Interviewer: The target is the peptidoglycan-binding protein CsiV from Marinobacterium.

Target sequence: MITRFNALLAALLMACAFSAQAAQGDYTVEVLIFSQSGYGDGAAPYELMDANSPPPAIAESSQPSPYNGLPFSQLESLPRDRFQLGDDAARLRREGYQILWHGGWYQNVSTGRNPYVRIQSGDGRVDGVIKVDRGRYLHFKPDLLLSRSAAAETASPRYRFKQSRRMRSEQLHYLDHPHFGMLVIINPLR

Starting minibinder sequence: DFEALLARVLELAERDGGEEFAEIVAENVRRGSRPKSPEELAEKARDYIANELENFLAAHPDLAARPGELTDEELRVILADIPFKALRAARI

The predicted pose of the binder on its target:
């Protein structure tokens, strides 16, 4: 029990003095967006914290700030044989989740300004932008309108998925939402 | 300060979290970065925990305003959130 855990924790404490910086410049970004059946308010929220209310649905006619992102077609897309989340997508499908969008791209992530990348699914369930910034750390900033159903002929509720998460490169991150989920991994190319 | 809070979180994780906490975080790290040594695994795991603590505090500004005054129970909520997110990532 204690020996392996203590060794890991002791190494964790020692490692705080030795930061290895990821290579600056080029990165790959891979994003997997899926719908959930709704896990109720209690699956992720903790009773001791009052800040975990799910965001309200956005009326169909509402829009966040203008979507003026760089069209995805202008980016070099990550080829499928380089996906790290392909098996996760297959598992999600087997377990009854719907994959709303799964893709990736190559991006130079500067310490200055970075573009918003436009993300749109063919069935209209995903529309919005993602920004990847870098200061001392990478920040992943989705601002998406998501639907649980294809909205071609009906007024389906849309939910705003807007977050800002500090990311560690080469680590798998999960962004939570009561009705959706997002897996993200960002890797340096060098 | 943040480092003192992180040290308390790690200490409480050792005391209450046990082998399961460490293994969940290690599995998440192995899936993402494929560390080459036990030392690299430990560094990446600490980075993951520190990063999740920062994100948790950003989402809970009332707690972020008083890091030295957080109770052990509030720290246990933080400890539950970290492996929950790691487990979701590793198992999906």
């Amino acid at each position: 029990m204690i020996t392996r855990f203590n060794a890991l924790l002791a190494a964790l404490l020692m490692a705080c003095a030795f930061s290895a910086q990821a290579a600056q410049g080029d990165y790959t970004v891979e994003v997997l967006i899926f719908s959930q059946s709704g896990y109720g308010d209690g699956a992720a929220p903790y009773e001791l914290m009052d800040a975990n209310s799910p965001p309200p649905a956005i009326a169909e006619s509402s829009q966040p700030s203008p979507y003026n992102g760089l069209p995805f077609s202008q980016l070099e897309s990550l080829p499928r044989d380089r996906f790290q989340l392909g098996d996760d997508a297959a598992r999600l499908r087997r377990e009854g989740y719907q994959i709303l969008w799964h893709g990736g791209w190559y991006q130079n992530v500067s310490t200055g300004r970075n573009p918003y990348v436009r993300i749109q699914s063919g069935d209209g369930r995903v529309d919005g932008v993602i920004k990847v910034d870098r200061g001392r750390y990478l920040h992943f900033k989705p601002d998406l309108l998501l639907s649980r159903s294809a909205a071609a002929e009906t007024a389906s509720p849309r939910y705003r998925f807007k977050q800002s998460r500090r990311m560690r490169s080469e680590q798998l991150h999960y962004l939570d939402h009561p009705h959706f989920g997002m897996l993200v991994i960002i890797n340096p190319l060098r | 300060d943040f480092e003192a809070l992180l040290a308390r979180v790690l200490e409480l994780a050792e005391r209450d979290g046990g082998e399961e906490f460490a293994e969940i975080v290690a599995e998440n790290v192995r899936r993402g970065s494929r560390p080459k040594s036990p030392e690299e695994l430990a560094e990446k795991a600490r980075d993951y925990i520190a990063n999740e603590l920062e994100n948790f505090l950003a989402a809970h500004p009332d707690l972020a305003a008083r890091p030295g005054e957080l109770t052990d129970e509030e720290l246990r909520v933080i400890l539950a959130d970290i492996p929950f997110k790691a487990l979701r990532a590793a198992r999906i």

Designer: Every structure and every effect on binding described here comes from computation rather than experiment.

Interviewer: The first round changes the binder at E19D and K85E. What happens?

Designer: It ranks worse, so the starting design remains the parent. E19, in helix 2, has no steady target contact, while K85, in helix 5, sits near the target's like-charged R165. An acid there sounds attractive, yet the variant has no reliable pose, and the old contacts don't explain why.

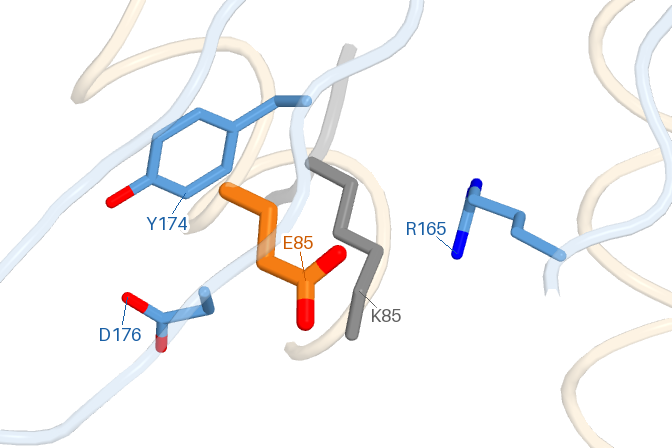
K85E near target R165, Y174 and D176, with the old side chain gray, the new one orange and target residues blue. These views use one predicted model apiece and draw its polar contacts as dashes; the text follows the consensus of the predictions, so the two can differ.

Interviewer: What about E43L with E73D?

Designer: The ranking is about the same, and the parent stays. The binder shifts on the target, but neither position 43 in helix 3 nor 73 in helix 5 makes a lasting contact before or after.

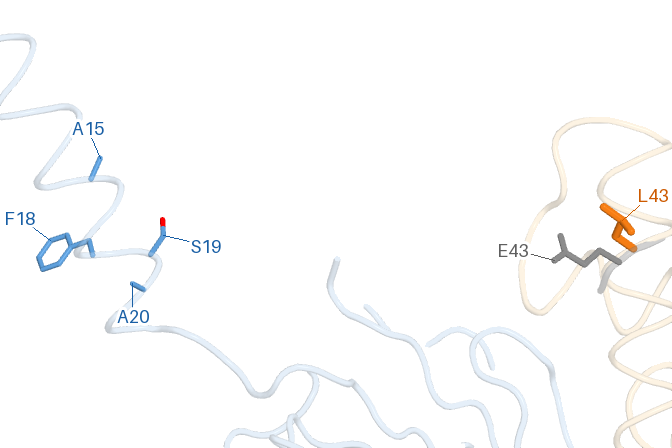
E43L with target A15, F18, S19 and A20.

Interviewer: And N28D, in helix 2?

Designer: That ranks far lower, with no dependable pose. N28 hydrogen-bonds to the backbone of target L172. Aspartate is similar in shape but charged and unable to donate a hydrogen bond, so it probably cannot take over the amide's job.

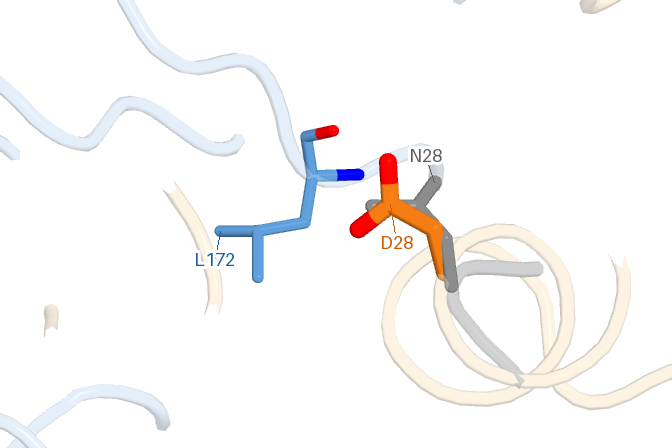
N28D, laid onto the parent's pose, beside target L172.

Interviewer: How do E43S and N55H fare together?

Designer: The modelled interaction gets much weaker, and the placement becomes uncertain. E43 has no regular partner, but N55, also in helix 3, lies against target R165 and R166 and hydrogen-bonds to the R166 backbone. A histidine ring may fit poorly there, though the paired changes leave that unproven.

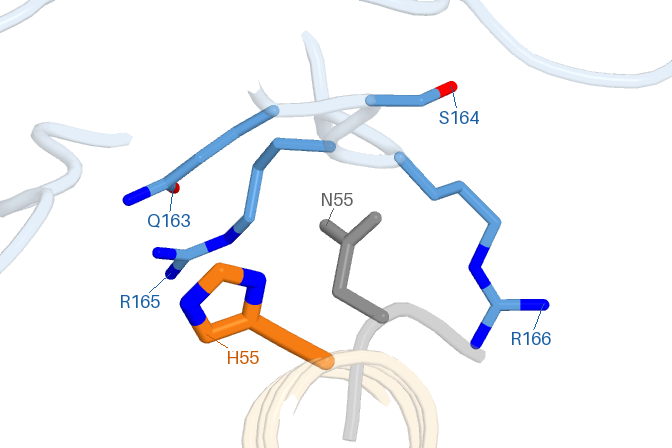
N55H with target Q163, S164, R165 and R166.

Interviewer: What does I24A do?

Designer: It ranks better and becomes the parent. Neither isoleucine nor alanine at this helix 2 position steadily touches the target, so the contacts offer no explanation. The smaller side chain might change how the binder's own helices settle.

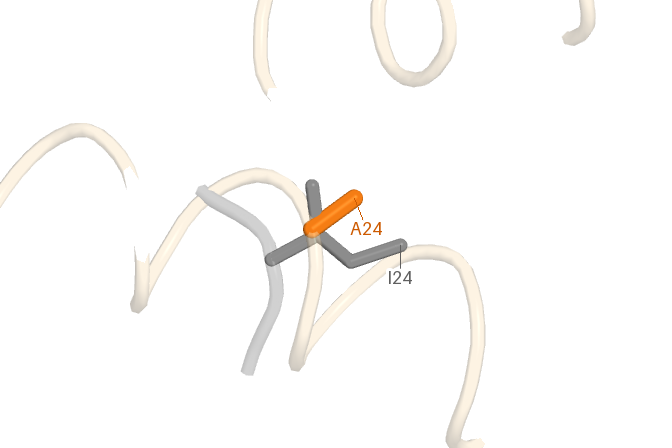
I24A, with no target residue close enough to draw.

Interviewer: Next come K44E and R88A.

Designer: They are expected to hurt badly, and no convincing pose emerges. In this parent, K44 in helix 3 only grazes target Q171, while R88 in helix 5 hydrogen-bonds to target Q36 and rests on Y174. Alanine is too short for either role, but the charge reversal at 44 could also contribute.

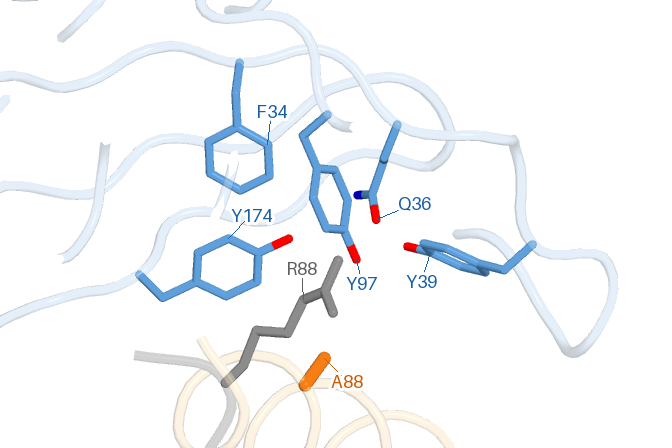
R88A with target F34, Q36, Y39, Y97 and Y174.

Interviewer: What comes of N28Q and R31Y, both in helix 2?

Designer: The pair ranks lower. Q28 packs on target L172 and bonds to it backbone to backbone. Y31 touches target L85, L172 and I185 and hydrogen-bonds to D88 and, through its backbone, Q84, but arginine's salt bridge to D88 is gone. The pose also shifts, binder S33 rearranges its bonds to target E170, and binder R88 leaves Y174. The added packing apparently fails to make up for the losses.

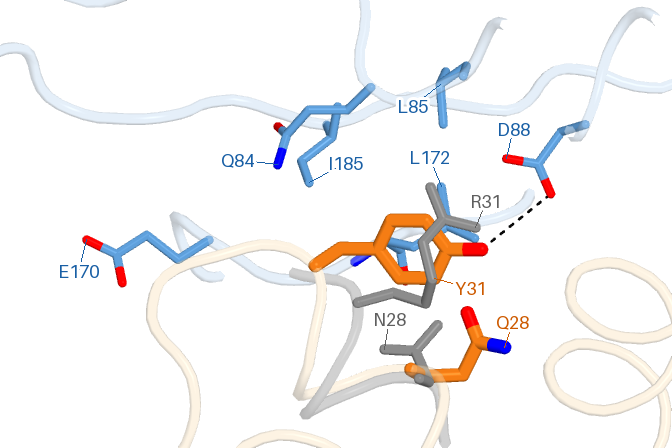
R31Y and N28Q, with the old binder laid onto the new pose, near target Q84, L85, D88, E170, L172 and I185.

Interviewer: And R31I with R88F?

Designer: This ranks worse than the parent. I31 still leans on target L172 but cannot pair with D88. F88 packs against target F34 and Y174, giving up the hydrogen bond to Q36. The binder's terminal I92 also loses its packing on F34, Y174 and L183. Either the polar or the hydrophobic losses could be responsible.

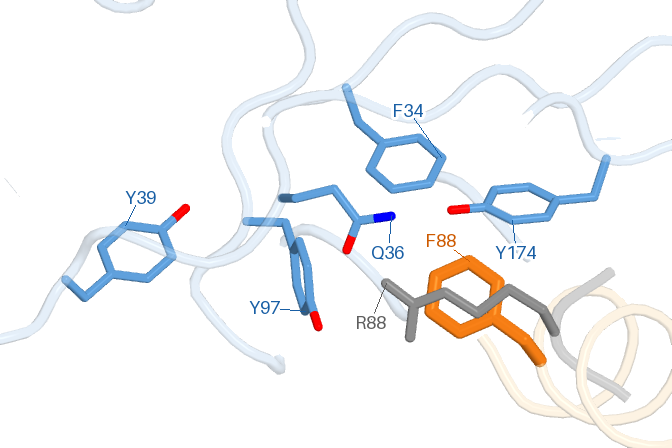
R88F with target F34, Q36, Y39, Y97 and Y174.

Interviewer: What does N55F do alone?

Designer: It ranks far worse and has no trustworthy pose. Phenylalanine is bulky and lacks the amide that can bond to the backbone of target R166. Together with the histidine variant, this suggests the spot beside R165 and R166 suits a compact polar side chain.

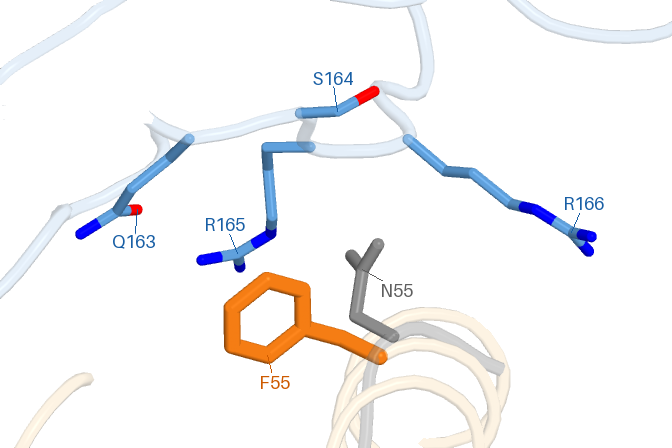
N55F with target Q163, S164, R165 and R166.

Interviewer: How about K44M and I92S?

Designer: The predicted interaction gets much weaker, leaving the pose unresolved. K44 merely brushes target Q171, whereas I92 sits among target F34, L92, Y174 and L183. Small, polar serine seems a poor match for that hydrophobic patch, although I can't separate its effect from methionine's.

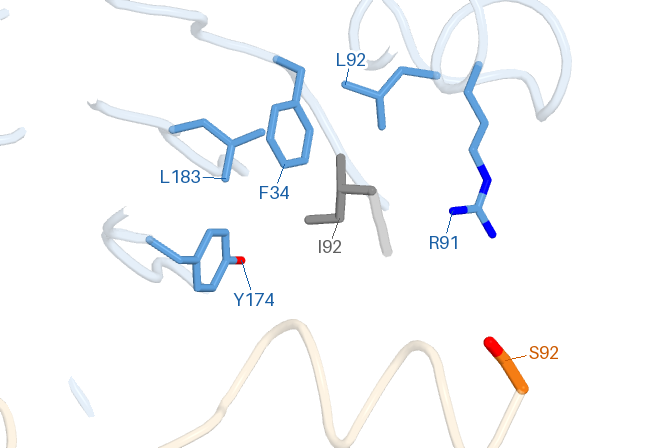
I92S, laid onto the parent's pose, with target F34, R91, L92, Y174 and L183.

Interviewer: What happens with E52R, in helix 3?

Designer: It ranks far lower, without a reliable placement. E52 forms a salt bridge with target R165. Arginine would put positive charge against positive charge, plausibly turning attraction into repulsion.

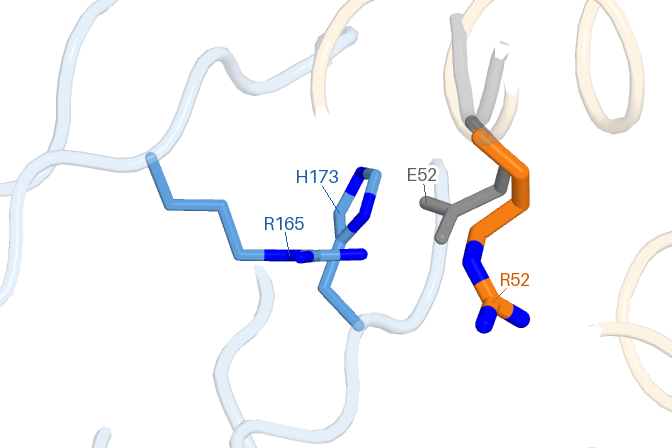
E52R, laid onto the parent's pose, with target R165 and H173.

Interviewer: And A59D, further along that helix?

Designer: It is expected to help, and it joins I24A in the parent. Alanine has no steady contact, while aspartate forms a salt bridge with target R165. That likely explains the gain, since an acid complements this arginine-rich stretch.

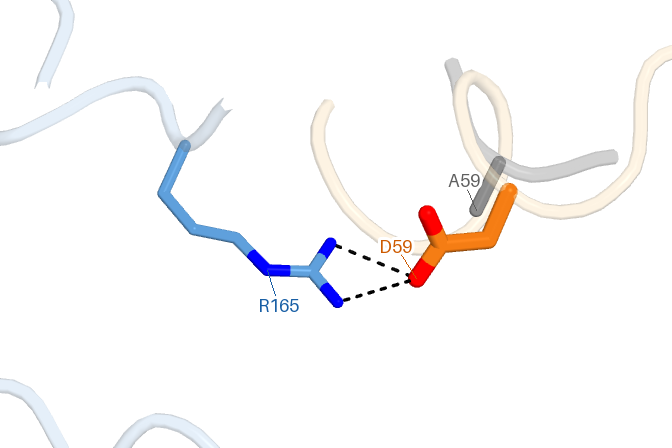
A59D beside target R165.

Interviewer: The next round combines P83Q and R91G.

Designer: It ranks far higher, and both changes are carried forward. Position 83, in helix 5, makes no steady contact either way, and position 91, in the terminal loop, only skims the target's own R91 before and after. Elsewhere, binder N28 switches to a backbone-to-backbone bond with target L172 and packs on it, and R31's backbone bonds to target Q84. Binder K85 moves away from target R165, while S33 loses a bond to target E170. Removing a helix proline or a positive charge could help the binder settle, but neither change can be credited alone.

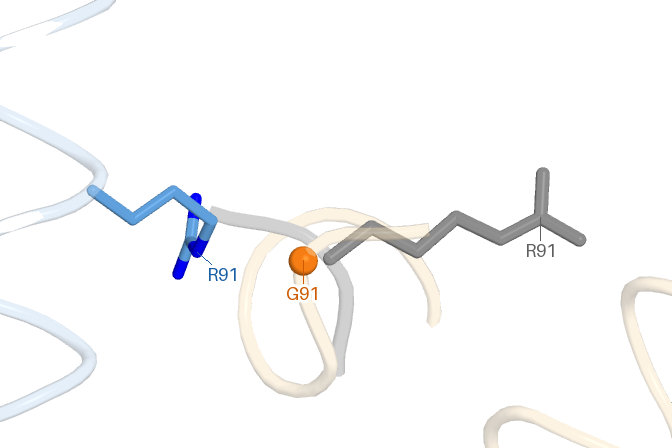
Binder R91G beside target R91.

Interviewer: What if that position then changes again, with G91D?

Designer: The variant ranks far worse. D91 hydrogen-bonds to target R91 through its backbone, with no salt bridge. The pose shifts and binder A89 gains packing on target Y174, but the new N28 and R31 contacts vanish. Binder R31 and K85 also approach the like charges of target R91 and R165, respectively. Glycine may allow a backbone shape that larger residues resist.

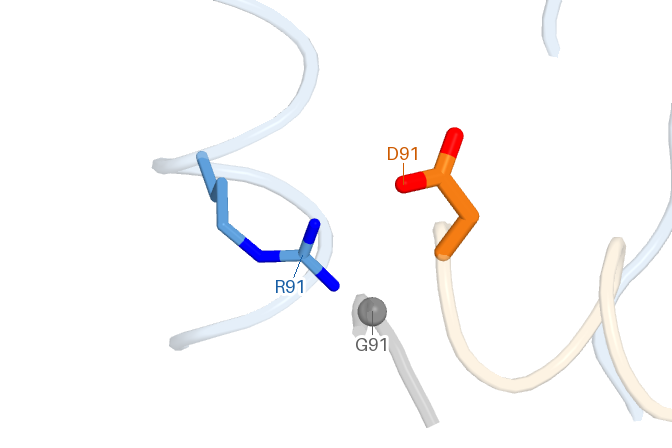
Binder G91D beside target R91.

Interviewer: How do D59Y and F84Y compare with the parent?

Designer: They rank about level and aren't kept. Y59 trades the salt bridge with target R165 for a hydrogen bond to the S164 backbone. In helix 5, the ring at 84 moves from target Y174 and D176 to A44 and P45. Binder E52 regains its bridge to R165, although K85 also comes near that arginine. The gains and losses may cancel.

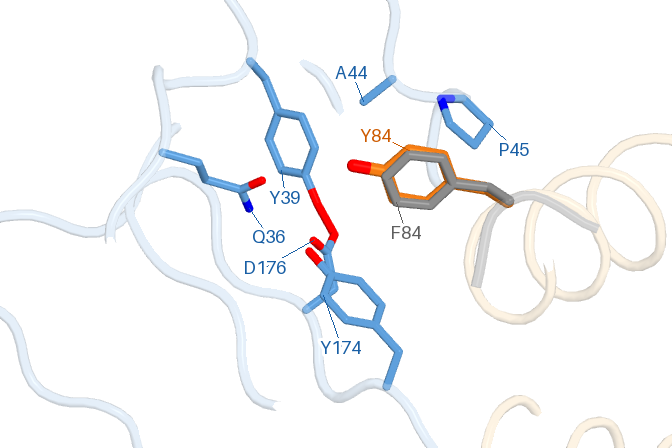
F84Y with target Q36, Y39, A44, P45, Y174 and D176.

Interviewer: What about R31M together with N55F?

Designer: The modelled interaction is far weaker, with no clear pose. R31 bonds to target Q84, packs on L172 and forms a salt bridge with D88 that methionine cannot make. But N55F, facing target R165 and R166, already ranks far worse alone in an earlier parent, so this says little about methionine.

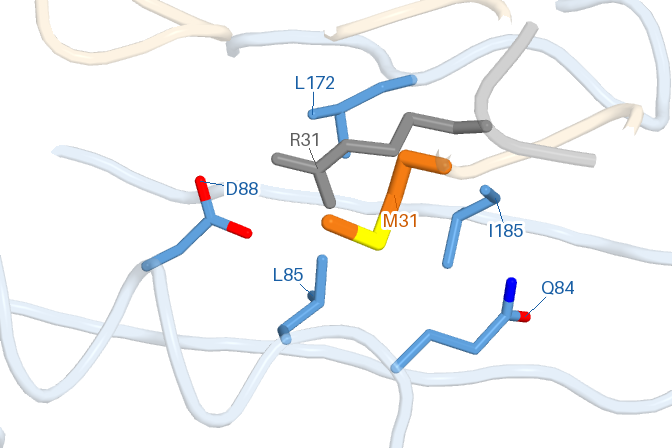
R31M with target Q84, L85, D88, L172 and I185.

Interviewer: And Y48S, in helix 3?

Designer: The ranking hardly moves, so the parent stays. Tyrosine packs on target Q171 and H173 and bonds to the L172 backbone, whereas serine scarcely reaches Q171. Binder S33 also loses contacts with target E170, and E52 its bond to H173. A new salt bridge from binder K36 to E170 may compensate.

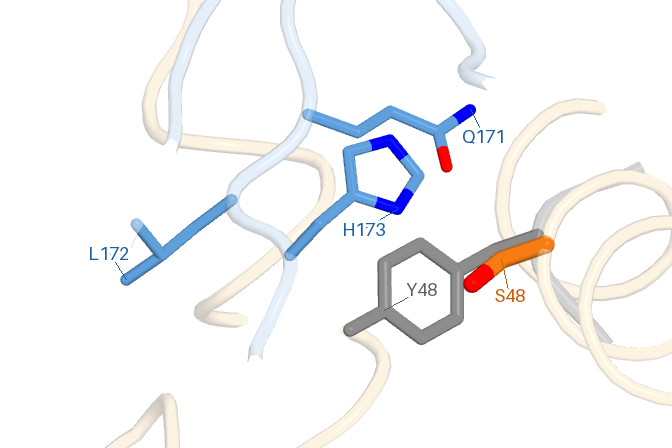
Y48S with target Q171, L172 and H173.

Interviewer: What does R88Y do?

Designer: It is expected to hurt. Tyrosine keeps the packing on target F34 and Y174 and adds packing and a hydrogen bond with Y97, but loses the bond to Q36. The alanine and phenylalanine variants also replace this arginine and rank lower, albeit alongside other changes, so its long reach to Q36 probably matters.

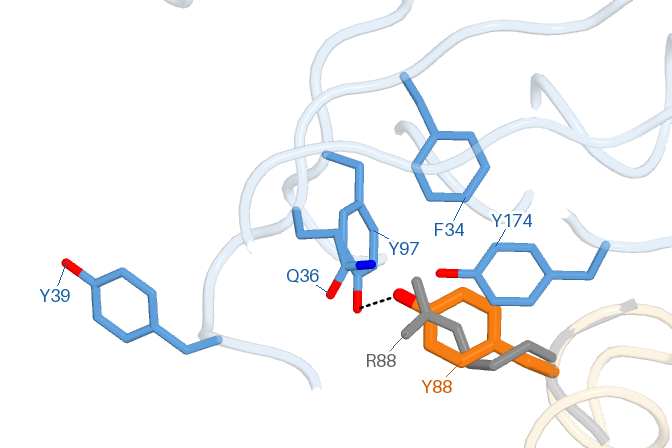
R88Y with target F34, Q36, Y39, Y97 and Y174.

Interviewer: Which design comes out best overall?

Designer: The one carrying I24A, A59D, P83Q and R91G. It ranks far better than the start, and its interface is predicted with confidence.

Final sequence: DFEALLARVLELAERDGGEEFAEAVAENVRRGSRPKSPEELAEKARDYIANELENFLADHPDLAARPGELTDEELRVILADIQFKALRAAGI

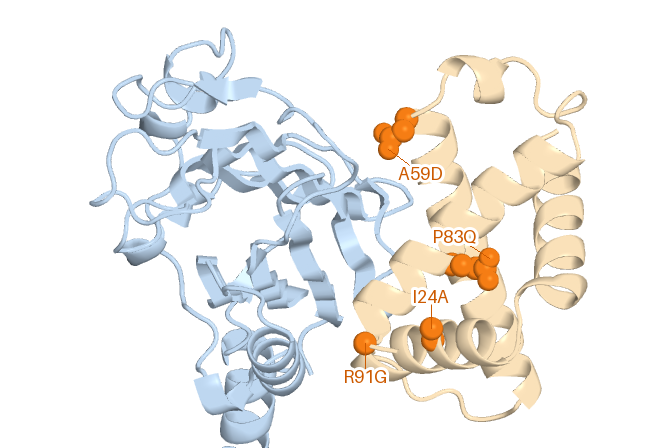
The final complex, with the target pale blue, the binder pale orange and side chains that differ from the start as orange spheres.

Interviewer: So what does this target want from a binder?

Designer: The predictions favor acids facing the target's R165, R166 and R168, supplied by binder D59, E54 and D47, with E52 nearby. They also favor neutral amides at binder 28 and 55, beside the backbones of target L172 and R166, and binder N51 bonds to that R166 backbone too. Binder G32 and S33 pair with the backbone of target E170.

Arginine appears to suit binder 31, opposite target D88, and binder 88, where it packs on target F34 and Y174 while reaching Q36. Binder F84, K85 and A89 add packing around target Y174 and L172. Glycine is favored over aspartate at binder 91, while position 48 tolerates a smaller residue.

The predictions argue against an acid at 28, a positive charge at 52, rings at 55, and trading either arginine's polar contacts for more hydrophobic packing. Positions with little direct contact deserve attention as well, since changes there can raise the ranking.